Target, a STAS domain-containing protein from Anaeromyxobacter (possibly a single domain of it): MQIDAIRDALDVRVGRTFGASDVRRLQETIEALGPFARLSIDFGAVRQCDDAALARFASLLAWVPGALISVRGLTLHQWRLLTYLGVHPGDEDGAASTANASAS

Starting design, an 89-residue minibinder: SKKKLKRLLKKFAKRSKKKRFKFFKRVRGLGGLPALILVALFARVDEKVESGEEITDDELDSIMDSFEDDIDFDEDFDFDELEDLLDAD

Predicted starting complex, target first:
Amino acid sequence: MQIDAIRDALDVRVGRTFGASDVRRLQETIEALGPFARLSIDFGAVRQCDDAALARFASLLAWVPGALISVRGLTLHQWRLLTYLGVHPGDEDGAASTANASAS
Amino acid sequence: SKKKLKRLLKKFAKRSKKKRFKFFKRVRGLGGLPALILVALFARVDEKVESGEEITDDELDSIMDSFEDDIDFDEDFDFDELEDLLDAD
């Protein structure tokens, strides 16, 4: 997983797998270098995606309130799962949809 | 208490689409990461229901096993509460 933090934008390219350790790295990056106004994450290279990791990702979005969230490369199953988790990512400028962050 | 969860999954799978969707909202409303992981587990079962696939005990076991590293079925959930949420109308 490659993470590029540039000014107030966090650009993430997920590797071949997406698991709990990837979400932990994202959380640590946001805690260390945040806050970010934009989060872009690309799942296009993923071959194995842990559904529980997507749930952890949805929980993580509480740490970027008000950010423009752009998510790409998800399968239909993964998009459907994010919807059930209360996540509605926008792929357009100004179409931001922060997750309905569960109060943890 | 995988047995209690499996029974709950079977009961969930027999509910109408509207009732299954209400259950997702109720579980998500409990808050916290364990609740979100549970939503993901039930969403996997919902996907099979919507596709018309048969839901066998072995399939439910496989689904539960895929989440085993992320949740403790015996400690993270109150199954009586979950069943009440499923039965509510």
């Amino acid at each position: 997983m490659q993470i590029d933090a540039i000014r107030d934008a966090l650009d993430v390219r997920v590797g071949r797998t997406f698991g709990a350790s990837d979400v932990r790295r994202l959380q640590e990056t946001i805690e260390a270098l945040g806050p970010f106004a934009r989060l872009s994450i690309d799942f296009g290279a993923v071959r194995q995606c842990d559904d529980a990791a997507l749930a952890r990702f949805a929980s993580l979005l509480a740490w970027v309130p008000g950010a423009l969230i752009s998510v790409r490369g998800l399968t239909l199953h993964q998009w459907r799962l994010l919807t059930y988790l209360g996540v509605h990512p926008g792929d357009e400028d100004g179409a931001a949809s922060t997750a309905n962050a569960s109060a943890s | 208490s995988k047995k209690k969860l499996k029974r709950l999954l079977k009961k969930f799978a027999k509910r109408s689409k509207k009732k299954r969707f209400k259950f997702f909202k109720r579980v998500r409303g409990l808050g916290g990461l364990p609740a979100l992981i549970l939503v993901a587990l039930f969403a996997r079962v919902d996907e099979k229901v919507e596709s018309g696939e048969e839901i066998t005990d072995d399939e439910l076991d496989s689904i539960m096993d895929s989440f085993e590293d992320d949740i403790d079925f015996d400690e993270d959930f109150d199954f009586d509460e979950l069943e009440d949420l499923l039965d509510a109308d």

The site is mostly helical and includes target residues Asp51 to Ala62 and His77 to Gly86. Binder helix 2 meets target Tyr84 through Phe21, Phe24 and Arg28, helix 3 runs across the site, and helix 4 reaches target Asp51, Ala52 and Arg56. All structures and binding outcomes here are in silico predictions from a model, not measurements. Each candidate is built on and compared with the baseline, the best design so far, and substitutions always refer to the binder.

Leu36Tyr, in helix 3, ranks higher than the starting design and becomes the baseline. Leucine touches target Ser59 and Leu85; tyrosine keeps both and adds Ala55 and Ala58. The ring probably covers these small side chains more fully, outweighing the loss of binder Glu47's hydrogen bond to target His77.

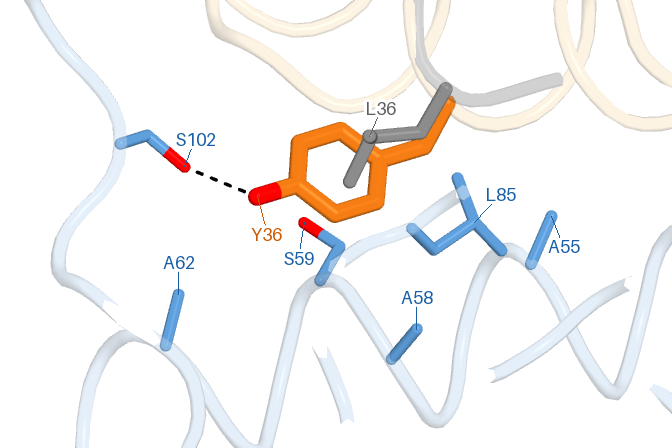
Leu36Tyr near target Ala55, Ala58, Ser59 and Leu85, with the old side chain gray, the new one orange and target residues blue. Only one of the repeated predictions is pictured each time, with dashes for its possible hydrogen bonds; only those that persist from model to model count as bonds in the text.

Tyr36Gln ranks far lower. The model finds no reliable binding arrangement, so contacts cannot be compared, but a flexible polar amide is plausibly a poor replacement for a ring on this largely nonpolar patch.

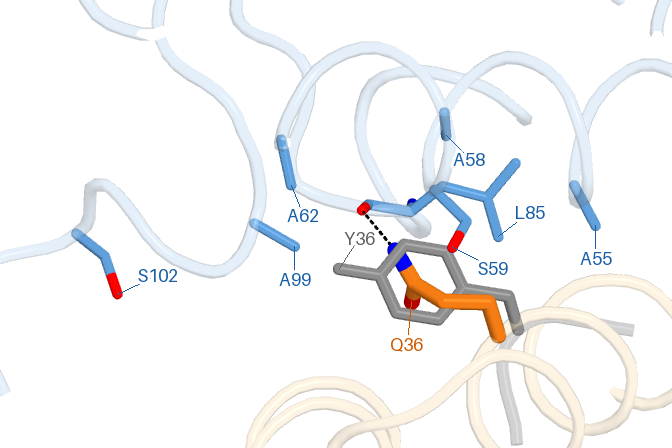
Tyr36Gln near target Ala55, Ala58, Ser59 and Leu85.

Gly29Ile, in helix 2, leaves predicted binding about the same and is not kept. Neither residue makes lasting contact with the target.

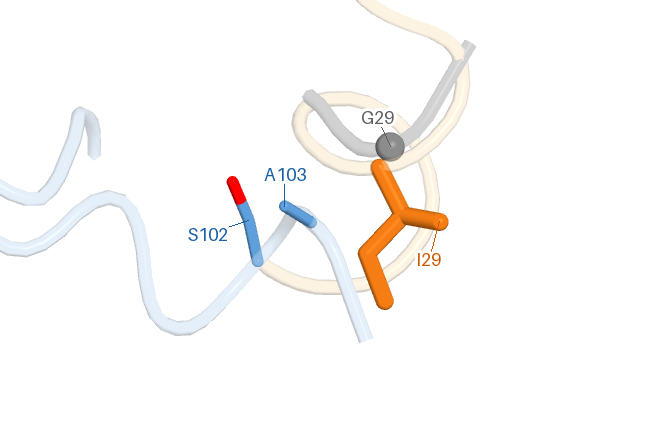
Gly29Ile with target Ser102 and Ala103.

Gly31His, Tyr36Phe and Ile37Met together underperform badly in silico. In the baseline, loop residue Gly31 has no steady target contact, while Tyr36 covers its patch and Ile37 touches target Ala55 and Arg56. The candidate cannot be placed on the target with confidence, and no single substitution can be blamed.

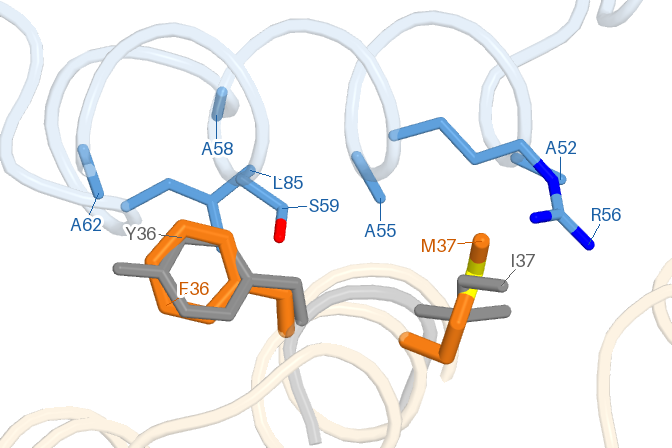
Tyr36Phe and Ile37Met near target Ala52, Ala55, Arg56, Ser59 and Leu85.

With Ala40Leu, Asp46Ala and Phe67Tyr, predicted binding is weaker. Leu40 adds target Ala55 and Leu85 to alanine's contacts with Asp51 and Leu81. However, Ala46 cannot hydrogen-bond to target Tyr84, Tyr67 in helix 4 leaves target Asp51 and Ala52, and binder Arg44 loses its salt bridge to Asp51. These losses may outweigh the added packing, though the three effects are not separable.

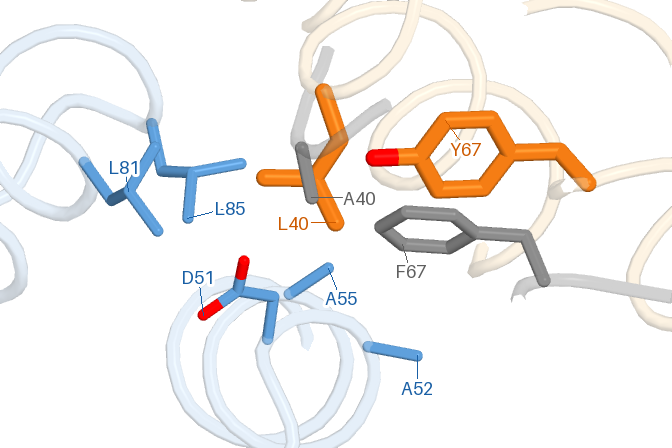
Ala40Leu and Phe67Tyr near target Asp51, Ala52, Ala55, Leu81 and Leu85.

The candidate carrying Phe21Leu, Arg28Glu and Ala40Arg ranks far lower and yields no dependable complex. In the baseline, Phe21 rests on target Tyr84, Arg28 hydrogen-bonds to that residue's backbone, and Ala40 sits against target Asp51 and Leu81. Glutamate could not donate that hydrogen bond, and arginine might crowd alanine's space, but neither explanation is tested alone.

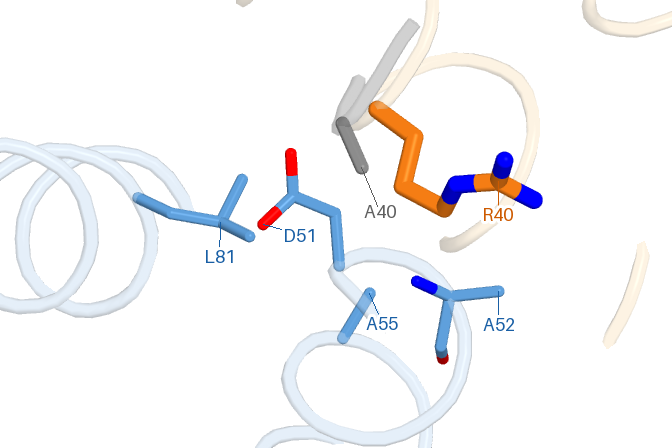
Ala40Arg near target Asp51, Ala52, Ala55 and Leu81.

Phe21Leu, Ile37Leu and Glu47Asp jointly outperform the baseline in silico, and all three are carried forward. Leu21 still touches target Tyr84, and residue 37 shifts from target Ala55 and Arg56 to Ala52. Where Glu47 only rests against target His77, the shorter Asp47 hydrogen-bonds to it and forms a salt bridge with target Arg80, as binder Asp46 now does too. Better polar pairing may contribute, but the gain belongs to the set.

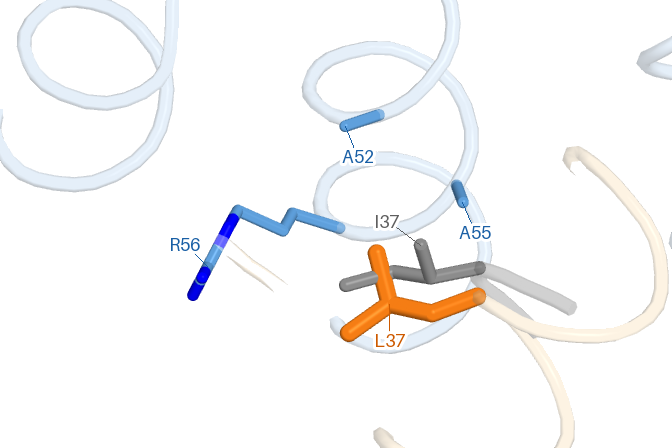
Ile37Leu near target Ala52, Ala55 and Arg56.

Glu59Gln, in helix 4, ranks level with the baseline and is set aside. It removes a charge at a position that engages the target in neither form.

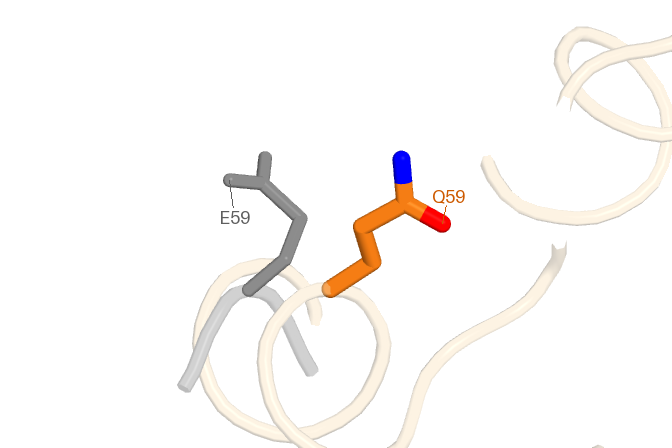
Glu59Gln, with no target residue close enough to be drawn.

Predicted binding is essentially unchanged by Leu33Ile, in helix 3, so leucine stays. Both isomers lie against target Arg56, suggesting that this contact tolerates either branching pattern.

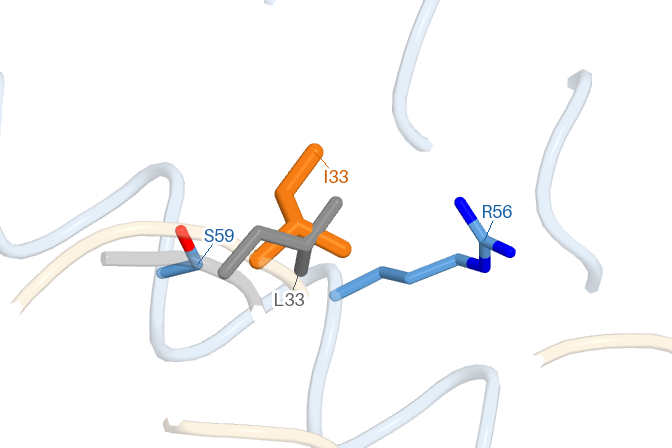
Leu33Ile near target Arg56 and Ser59.

Tyr36Phe, this time alone, ranks lower. Phenylalanine touches the same target residues as tyrosine: Ala55, Ala58, Ser59 and Leu85. The hydroxyl evidently helps, but the contacts do not show how.

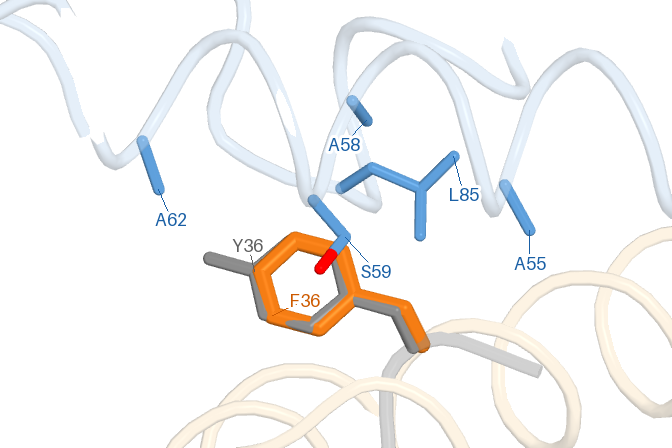
Tyr36Phe near target Ala55, Ala58, Ser59 and Leu85.

Leu33Trp makes predicted binding much weaker. Tryptophan keeps target Arg56 and adds Ala55, yet binder Phe67 loses target Ala52, and two salt bridges disappear: binder Asp70 to target Arg56, and binder Asp46 to target Arg80. The bulky indole may displace helix 4 where leucine and isoleucine both fit.

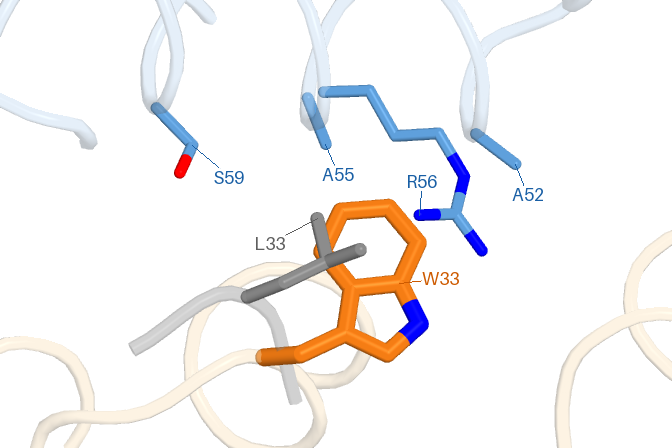
Leu33Trp near target Ala52, Ala55, Arg56 and Ser59.

Phe24Lys, in helix 2, underperforms by a wide margin in silico. Lysine still reaches target Tyr84, but binder Asp46 loses both its hydrogen bond to that residue and its salt bridge to target Arg80. A charged, flexible chain probably supports the packing around Tyr84 less well than a phenyl ring.

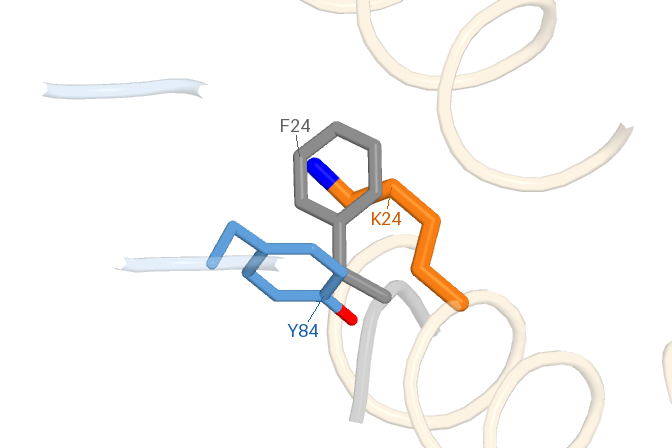
Phe24Lys beside target Tyr84.

With Asp46Tyr, in helix 3, predicted binding is stronger, and this candidate becomes the baseline. Aspartate's salt bridge to target Arg80 and hydrogen bond to target Tyr84 give way to packing against Tyr84. Binder Asp47 takes over hydrogen bonding to Tyr84 and gives up its own bridge to Arg80. Enclosing Tyr84 thus appears to be worth more than these charge pairs.

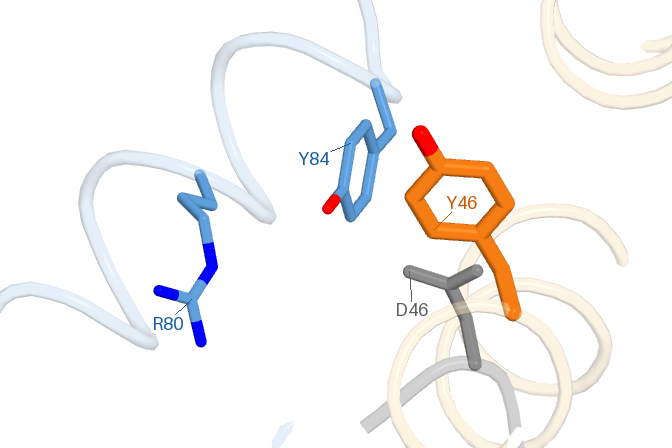
Asp46Tyr near target Arg80 and Tyr84.

Tyr36Arg ranks below the baseline. Arginine reaches target Ala58, Ser59 and Leu85 but misses Ala55, and it brings a charge to a patch with no acidic partner. Length alone seems unable to replace the tyrosine ring.

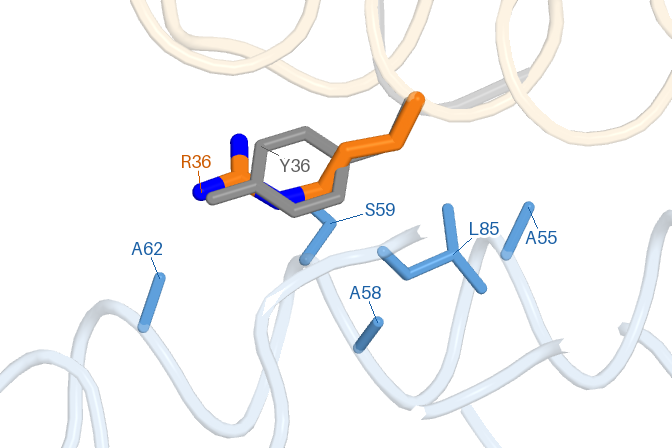
Tyr36Arg near target Ala55, Ala58, Ser59 and Leu85.

Asp47Ile underperforms in silico. Isoleucine touches target Tyr84 but cannot accept the hydrogen bond that aspartate does, which suggests that this position is better used for a polar partner than for more nonpolar packing.

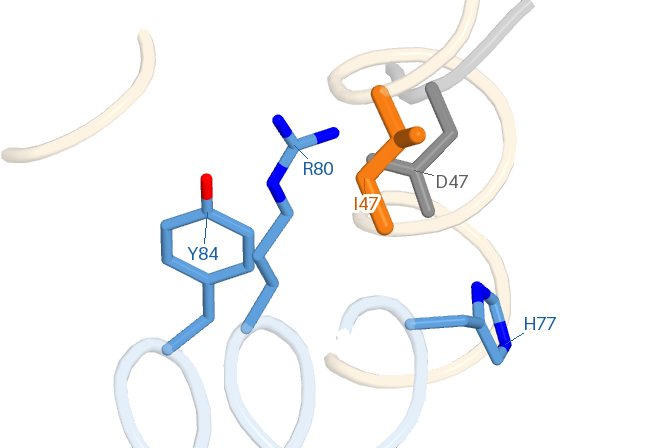
Asp47Ile near target His77, Arg80 and Tyr84.

Predicted binding is weaker with Phe24Gln. Phenylalanine lies against target Tyr84, whereas glutamine only grazes it. As with lysine, the likely cost is the loss of a broad hydrophobic face.

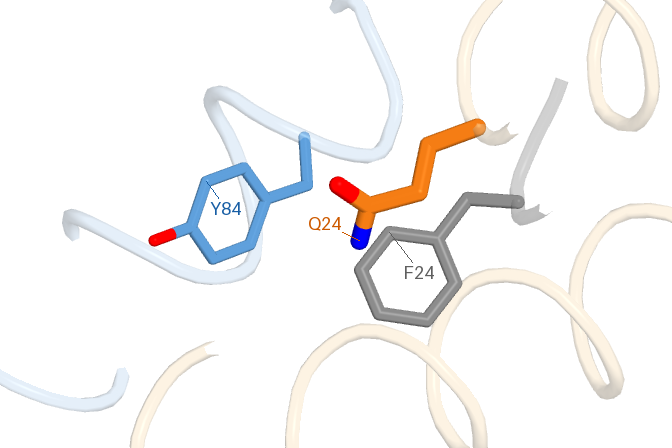
Phe24Gln beside target Tyr84.

Gly29Ala, Tyr46Gln and Asp89Asn together rank about even with the baseline and are not adopted. Positions 29 and 89, the latter at the C terminus, stay clear of the target. Gln46 packs against target Tyr84 as tyrosine does, while binder Asp47 trades its hydrogen bond to Tyr84 for a salt bridge to target Arg80. Position 46 may therefore need a neutral side chain with enough reach, not necessarily a ring.

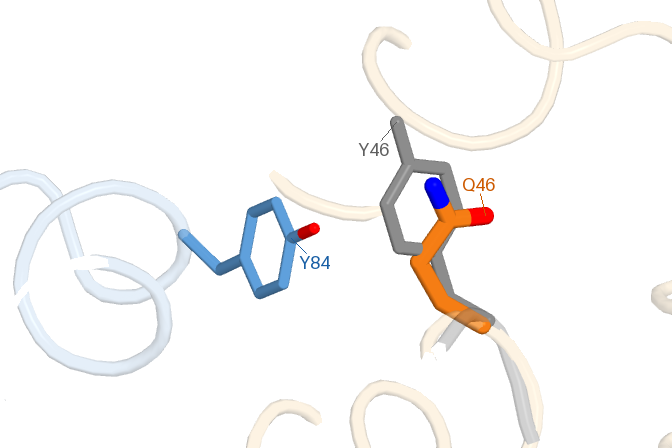
Tyr46Gln beside target Tyr84.

The best design carries Phe21Leu, Leu36Tyr, Ile37Leu, Asp46Tyr and Glu47Asp. It ranks far higher than the starting design, and its interface is predicted with confidence.

Final design: SKKKLKRLLKKFAKRSKKKRLKFFKRVRGLGGLPAYLLVALFARVYDKVESGEEITDDELDSIMDSFEDDIDFDEDFDFDELEDLLDAD

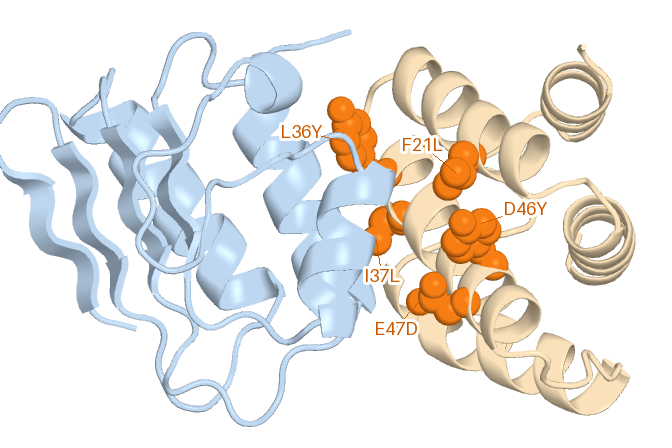
The final complex, with the target pale blue, the binder pale orange and side chains that differ from the start as orange spheres.

The predictions favor a binder that surrounds target Tyr84 and covers the patch formed by target Ala55, Ala58, Ser59 and Leu85. On that patch, binder position 36 does best with tyrosine, ahead of leucine, phenylalanine, arginine and glutamine. Around Tyr84, the model prefers phenylalanine at binder position 24, a neutral packing residue at 46 (tyrosine, or possibly glutamine) and a hydrogen-bond acceptor such as aspartate at 47. Binder Leu21, Val39 and Ala43 complete this enclosure, and Arg28 bonds to the Tyr84 backbone, although none is tested alone.

Against target Arg56, binder position 33 suits leucine or isoleucine, with Asp70 supplying a salt bridge and Leu37 and Phe67 covering target Ala52 nearby. The predictions argue against tryptophan at 33, lysine or glutamine at 24 and isoleucine at 47. Larger residues at binder position 40 appear only in lower-ranking combinations, so alanine is the cautious choice, and the substitutions tried at the noncontacting positions 29, 59 and 89 bring no predicted gain.